# Nanobody mutants against an HNH endonuclease

The target is an HNH endonuclease from Actinomycetota, possibly a single domain of it.

Target: MEAVLRRAQNVSLDYQPGFFRANGWLSLNIGSTSRRLYKLGRDDYVALVDRANNEPILLLELGERHYWWFQSRFYIDIDGLSEDEVNALLVTRLQRERQHIANAQATIASGTQPQPSGRKKIPEDVKQLVMVRDGAKCAYCGSTVDIQFDHIIPISLGGSSNPENLQILCGPCNRRKGAGVAIDPRYINPQTTSSATTTPTLPHDQSVPWWQQPGMQS

Starting nanobody, numbered sequentially: QVQLVESGGGLVQAGDSLRVSCAGSGFTFLLYTLGWFRQAPGKEREFVASIEPSGDTYYADSVRGRFTISRDNAESMMYLQMNSLKPEDTAVYYCAAERPSSYTEDGELKSAYWGQGTQVTVSS

This is the structural model for those sequences.
């Protein structure tokens, strides 16, 4: 069964403000490609960031792929979900994550030391799934050398060995991580520099009224 | 679900002013280009005014200088202030919102969401 709403790991936003109070460009980066989507004033961009903390934002429709922004994460749906449907899915998903963390914290506060499941091997099929998912690269720096499997939520804090709780880190990055801090691959900017392209996010000339452009009479 | 709801239409006399409003919900209002269109009986729907997320405005020649479009992104409202109304301004006025940046495999697709309209009647 295909996931209804999939987290996008290769997506980011970049806002390039204008001088003083001039409007700036909001661009969506997908992998190495950048698209200018919206020309916004700084105050509207700040308001947009605040709204994204409370409700999902539809940024782009690219074919059947709809790109959503919620809080610090990006998502793709291919089913034409409404904002209300996306909100329900994401709020529920985040509530389950918070409950998972709270349960792990309660275990520590009780003084109970979970048995270290780190002595048990991660199943080989799970390792392969994570390798394919993450491209066999360190989530922190993008290195393909000395890669190791790392639990995002440590086993000692109740973390599972399911693929959603596993990431790949190189030896140096894994040692630098130390105790307890989850690394979300979306927030790691590997040595690949994403540069904004000058590709217009509006392929039509801005001086042409939008109602005279193809498709406005639907 | 996206909804656009117009209000503020009515019957006025030539030379009067009237303000129509459009409330948007179910979408991120501040990202959308918004517009007013009108349709008189027996005529095709015509463009009146539009306002971009940037705040840039555009007007049909027939209303320039008399009509003012504005938006309040915090309240998700768009307005059309219509001054010096003429009998030829009589029409059903529709608000519209351009869908977000949208592309097909073959190119950009532009379409709009539409409200149900509000009647403006200007008697001579």
């Amino acid at each position: 069964m295909e996931a209804v709403l999939r987290r996008a790991q290769n997506v980011s936003l970049d806002y390039q403000p204008g001088f003083f109070r001039a409007n700036g460009w909001l661009s969506l980066n997908i992998g190495s490609t950048s698209r200018r989507l919206y020309k916004l004033g700084r105050d509207d961009y700040v308001a947009l960031v605040d709204r994204a903390n409370n409700e999902p934002i539809l940024l782009l429709e690219l074919g059947e792929r709809h790109y959503w922004w919620f809080q610090s994460r990006f998502y793709i749906d291919i089913d034409g979900l409404s904002e209300d449907e996306v909100n329900a899915l994401l709020v529920t998903r985040l509530q389950r994550e918070r409950q998972h963390i709270a349960n792990a914290q309660a275990t520590i506060a009780s003084g109970t030391q979970p048995q270290p499941s780190g002595r048990k091997k991660i199943p080989e099929d799970v390792k392969q799934l994570v390798m394919v998912r993450d491209g066999a690269k360190c989530a922190y720096c993008g290195s393909t050398v000395d890669i190791q499997f790392d639990h995002i939520i440590p086993i000692s804090l109740g973390g599972s060995s399911n693929p959603e709780n596993l990431q790949i880190l190189c030896g140096p990055c894994n040692r630098r991580k130390g105790a307890g801090v989850a690394i979300d691959p979306r927030y790691i900017n590997p040595q690949t520099t994403s540069s904004a392209t000058t590709t217009p996010t509006l392929p039509h000339d801005q001086s042409v009224p939008w109602w005279q452009q193809p498709g406005m009479q639907s | 679900q996206v909804q656009l709801v117009e209000s503020g239409g009515g019957l006025v006399q030539a030379g009067d002013s009237l303000r129509v409003s459009c409330a948007g919900s179910g979408f991120t209002f501040l990202l959308y280009t918004l517009g007013w269109f009108r349709q008189a009986p027996g005529k095709e729907r015509e463009f009146v005014a539009s306002i971009e997320p940037s705040g840039d405005t555009y007007y049909a020649d027939s209303v320039r200088g008399r009509f003012t479009i504005s938006r309040d992104n915090a309240e998700s409202m768009m307005y059309l202030q219509m001054n010096s109304l003429k009998p030829e301004d009589t029409a059903v006025y529709y608000c519209a919102a351009e869908r977000p940046s949208s592309y097909t495999e073959d190119g950009e697709l532009k379409s709009a969401y539409w409200g149900q309209g509000t009647q403006v009647t200007v008697s001579s």

All structures and changes in binding described here are computed, not measured.

## Around the target's W210 and W211

The first mutant is A96V, at a CDR3 alanine that only grazes the target's W210. If it is applied, predicted binding stays about flat. Valine makes fuller contact with the tryptophan and the pose shifts, without a clear benefit. The starting design remains the incumbent, the best so far.

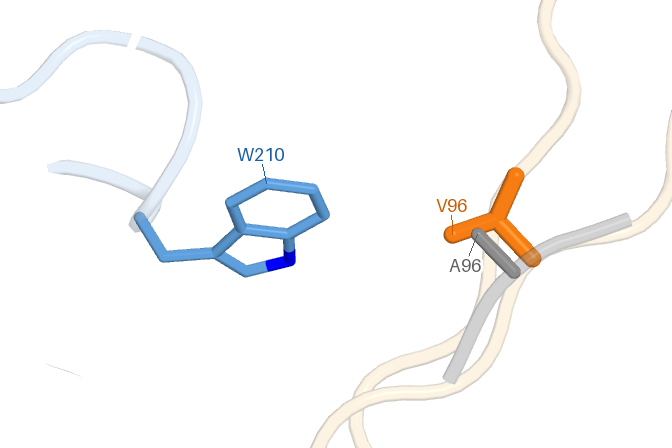
A96V beside target W210, with the old side chain gray, the new one orange and target residues blue. In every panel, a dashed line is a polar contact in that particular model; the text goes by what most predictions agree on, which may be fewer bonds.

S50A changes a CDR2 serine that rests against the target's W211. Under this mutation, the modelled interface becomes stronger. Alanine keeps the contact, and in a shifted pose the binder's R99 reaches target L58 and its S101 reaches target Y38. A small nonpolar group probably suits the tryptophan ring better than a hydroxyl does. S50A is carried forward.

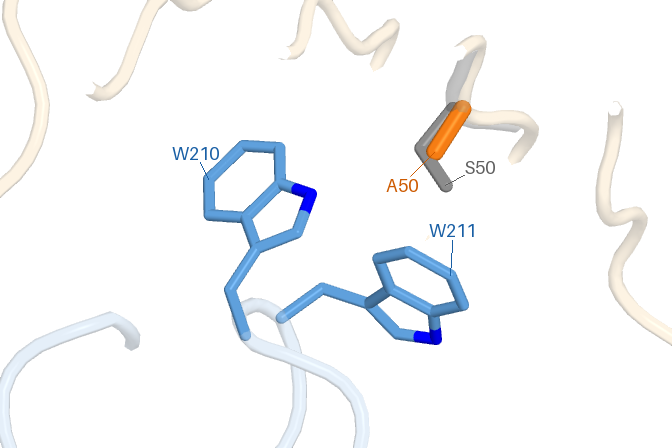
S50A with target W210 and W211.

## CDR2 and CDR3 along the target's strands

In A50T/S54D/Y103I, A50 starts against target W211, S54 hydrogen-bonds through its backbone to target N23 and K39, and Y103 lies on target L60 with backbone bonds to E61 and G63. The predicted effect is strongly unfavorable. No reliable pose emerges, so the damage cannot be assigned to any one mutation.

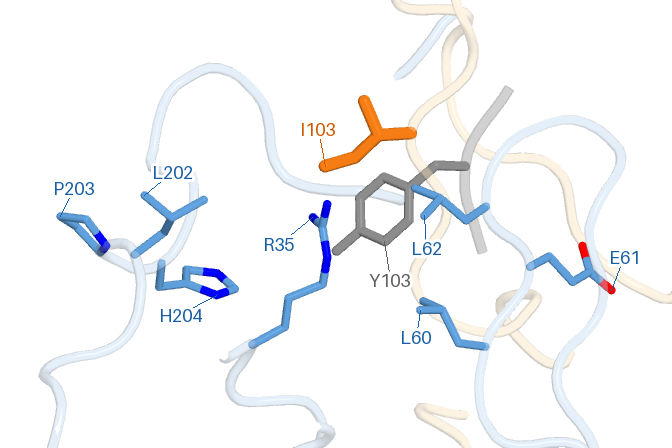
Y103I near target R35, L60, E61 and L62.

P53R replaces a CDR2 proline at the fringe of target K39, L40 and D44. With it, predicted affinity falls. Arginine does settle against target Y38 and L40, but forms no salt bridge. An unpaired charge on a hydrophobic patch, or the loss of proline's rigidity, may outweigh the added contact.

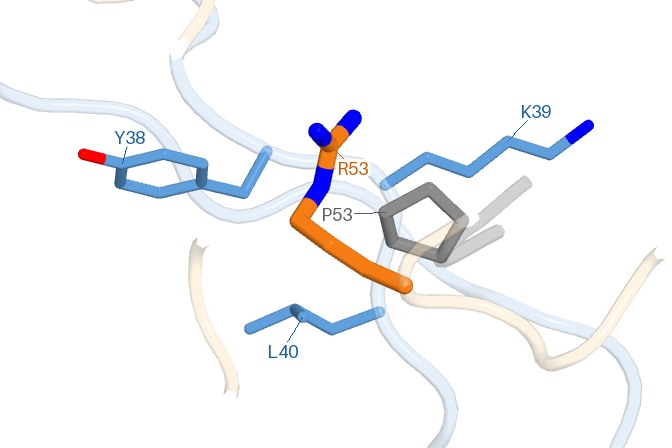
P53R with target Y38, K39 and L40.

R99V changes a CDR3 arginine that lies across target Y38, L58 and E61. Versus the incumbent, this mutant is probably a far weaker binder. It has no dependable pose. Short, branched valine presumably cannot replace a long side chain that brings a positive charge toward E61.

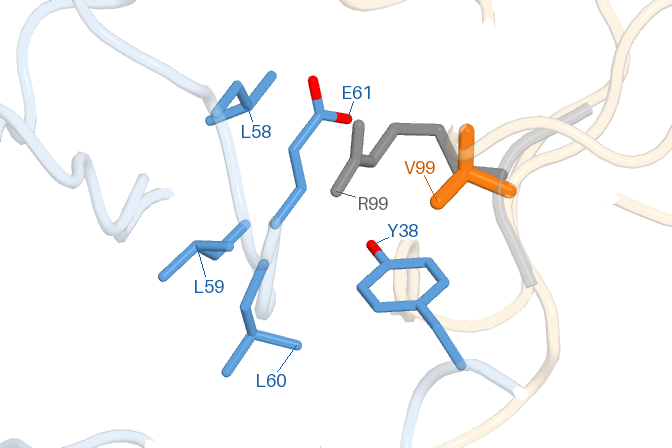
R99V with target Y38 and L58 through E61.

## CDR1 and CDR3 across the interface

Next is F27Q/E98Y/S101I. The backbone of F27 bonds to target R51, E98 rests on target W210, and S101 touches target L37 and Y38, hydrogen-bonding to the backbones of L37 and E61. The computed verdict is an impaired binder. Q27 turns to target E83 and D84, Y98 adds M216, and I101 meets L37 and L58 through L60. However, the hydrogen bond to L37 goes, as does binder L31's contact with target L40. These losses may outweigh the gains, though no mutation is isolated.

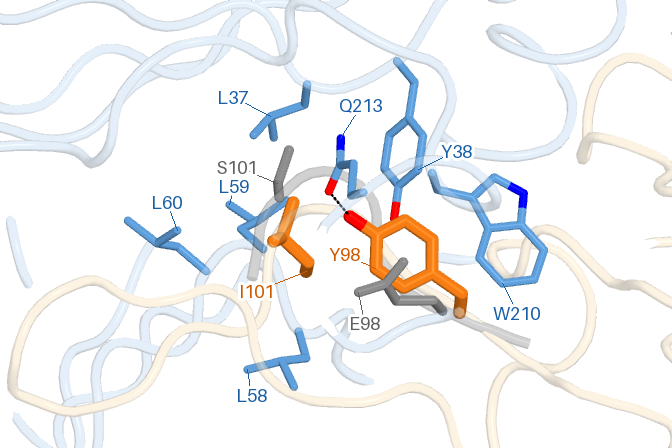
S101I and E98Y with target L37, Y38, L58 through L60, and W210.

L31N/L34W/R99W alters L31, which nestles among target Y38, L40 and L48; L34, which skims target W210; and R99, beside target Y38, L58 and E61. If these mutations are applied, predicted binding drops sharply. No convincing pose is found. Given R99V, losing the arginine could be enough, but a polar residue at 31 or extra bulk at 34 may contribute.

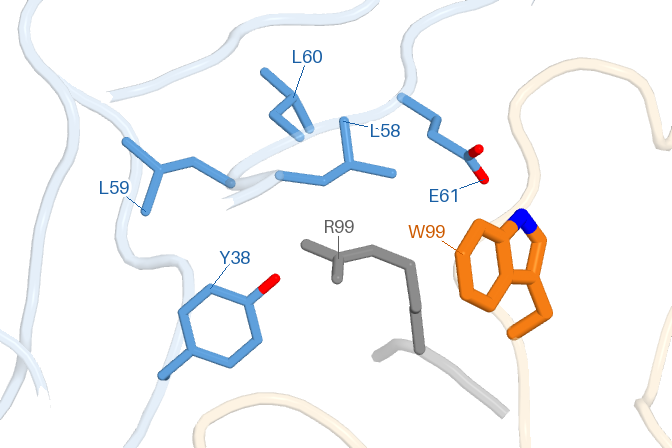
R99W, laid onto the incumbent's pose, with target Y38 and L58 through E61.

S101L/Y103L/E105S lies wholly in CDR3. S101 and Y103 pair through their backbones with target E61 and G63, their side chains meeting target L37, Y38 and L60, while E105 only brushes G63. Under these mutations, the modelled interface becomes much weaker. The pose shifts: L101 keeps only its backbone pairing with E61, L103 touches L62 instead, and S105 stays peripheral. The loop has probably lost much of its grip on the strand.

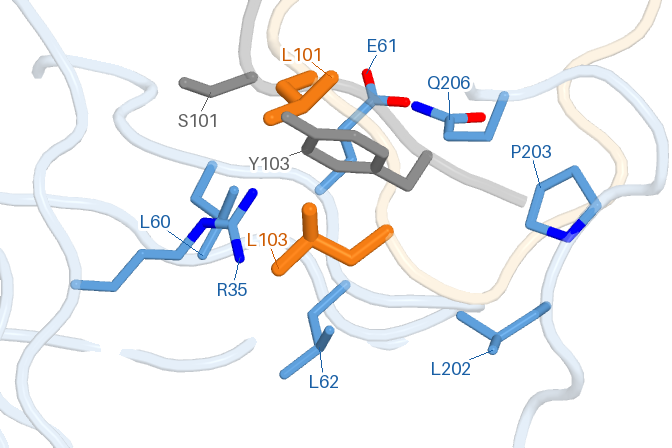
Y103L and S101L near target R35 and L60 through L62.

## Positions beside the target's K39 and G63

S54W replaces the CDR2 serine that touches target K39 and bonds through its backbone to K39 and N23. Its predicted effect is unfavorable. Tryptophan reaches target Y38, L40, D44 and L48, but the backbone bonds disappear, and binder S101 loses its packing against target L37 and Y38. The large ring seems to gain surface by displacing a well-fitted loop.

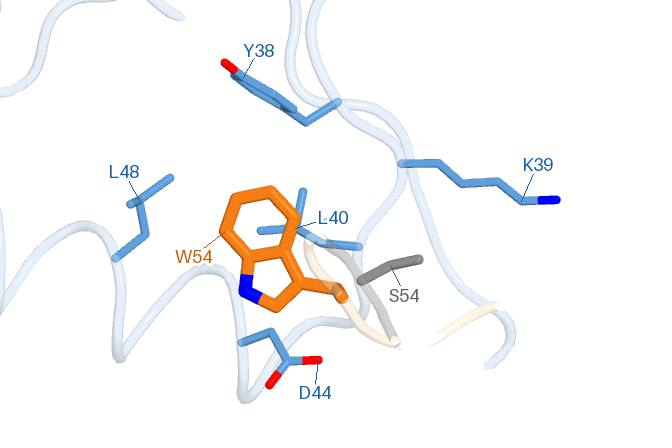
S54W, with the old binder laid onto the new pose, among target Y38, K39, L40, D44 and L48.

T104L changes a CDR3 threonine that scarcely meets target G63. With it, predicted affinity falls steeply, and no trustworthy pose remains. So slight a contact does not explain the result; threonine may help shape the loop.

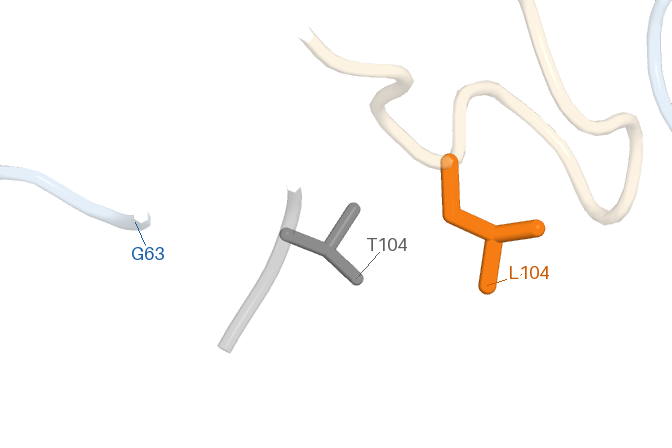
T104L, laid onto the incumbent's pose, near target G63.

Y103N alters only the tyrosine that lies on target L60 and pairs with the E61 and G63 backbones. Versus the incumbent, it is probably the weaker binder. Asparagine holds no steady contact, and in the shifted pose binder R99 and S101 also lose packing. The ring likely anchors this stretch of CDR3, which fits the poor showing of the mutants carrying isoleucine or leucine here.

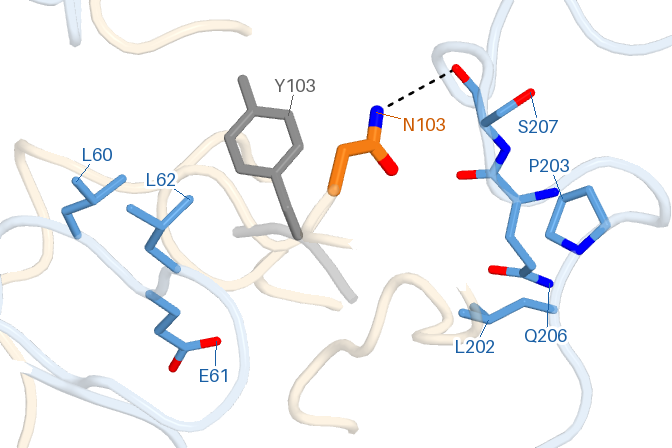
Y103N near target L60, E61 and L62.

## CDR3 from the target's E61 to its C-terminal region

In E98N/S102N/S111R, E98 starts against target W210, S102 hydrogen-bonds to target E61, and S111 is marginally in reach of target G215. The computed verdict is a greatly improved binder. N98 stays on W210, N102 moves to target W25, and R111 has no stable partner. As the pose shifts, binder R99 gains a backbone bond to W210, Y103 reaches target Y38, and framework R45 meets target Q217, although S101 loses packing. The benefit may come from reseating the whole loop, and no single mutation can be credited. This mutant becomes the incumbent.

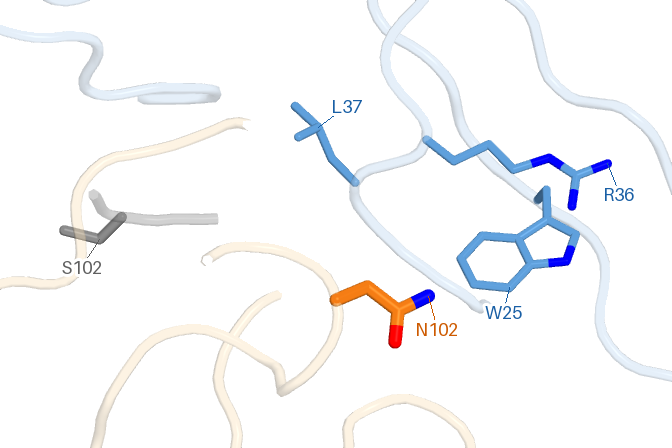
S102N, with the old binder laid onto the new pose, near target W25, R36 and L37.

## CDR1 and CDR2 near the target's helices

F27I changes a CDR1 residue whose contact is a backbone hydrogen bond to target R51. If it is applied, predicted binding goes down heavily. I27 has no lasting contact, binder L31 leaves target L40, and binder R99 loses its salt bridge to target E61. Since the original bond uses only backbone, the ring probably matters by supporting the shape of CDR1.

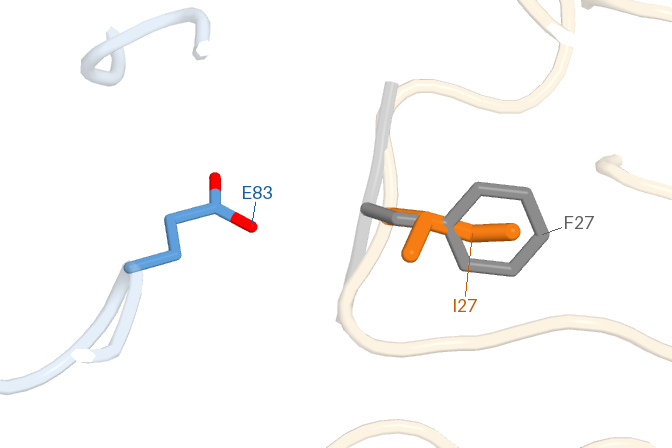
F27I near target E83.

In G26N/L31G/P53F, G26 just brushes target E83, L31 sits among target Y38, L40 and L48, and P53 borders target K39, L40 and D44. Under these mutations, the interface is expected to become far weaker. No credible pose results. Removing the leucine's hydrophobic contact is a plausible cause, but changing the glycine or proline could also distort the loops.

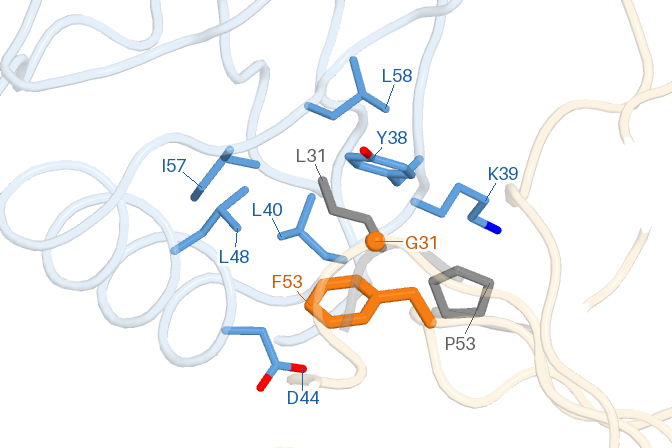
L31G and P53F near target Y38, K39, L40, D44 and L48.

## The whole interface

The best design carries S50A/E98N/S102N/S111R. It has a confidently modelled interface and is predicted to bind far better than the start.

Final nanobody: QVQLVESGGGLVQAGDSLRVSCAGSGFTFLLYTLGWFRQAPGKEREFVAAIEPSGDTYYADSVRGRFTISRDNAESMMYLQMNSLKPEDTAVYYCAANRPSNYTEDGELKRAYWGQGTQVTVSS

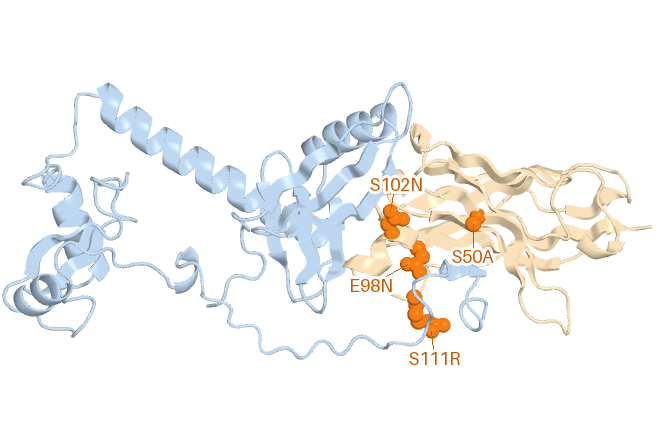
The final complex, with the target pale blue, the binder pale orange and side chains that differ from the start as orange spheres.

The predictions favor a binder that covers the target's hydrophobic patches while hydrogen-bonding along its strands. Target W210 and W211 meet the binder's framework F37 and F47, with a small nonpolar alanine preferred to serine at 50. Target Y38, L40 and L48 take the binder's L31, though that position was only changed alongside others.

In CDR3, the predictions favor a long, positive arginine at 99, paired with target E61, and an aromatic tyrosine at 103, against target Y38 and L60. N98, N102 and R111 are supported only as a set. In the final model, binder D106 and K110 add salt bridges to target R35 and E61.

The binder's F27, P53, S54 and T104 are best kept, probably because they preserve loop shape and backbone bonds. The models disfavor bulky replacements at 53 and 54, and mutants with large aliphatic residues at 101, even where these add contacts.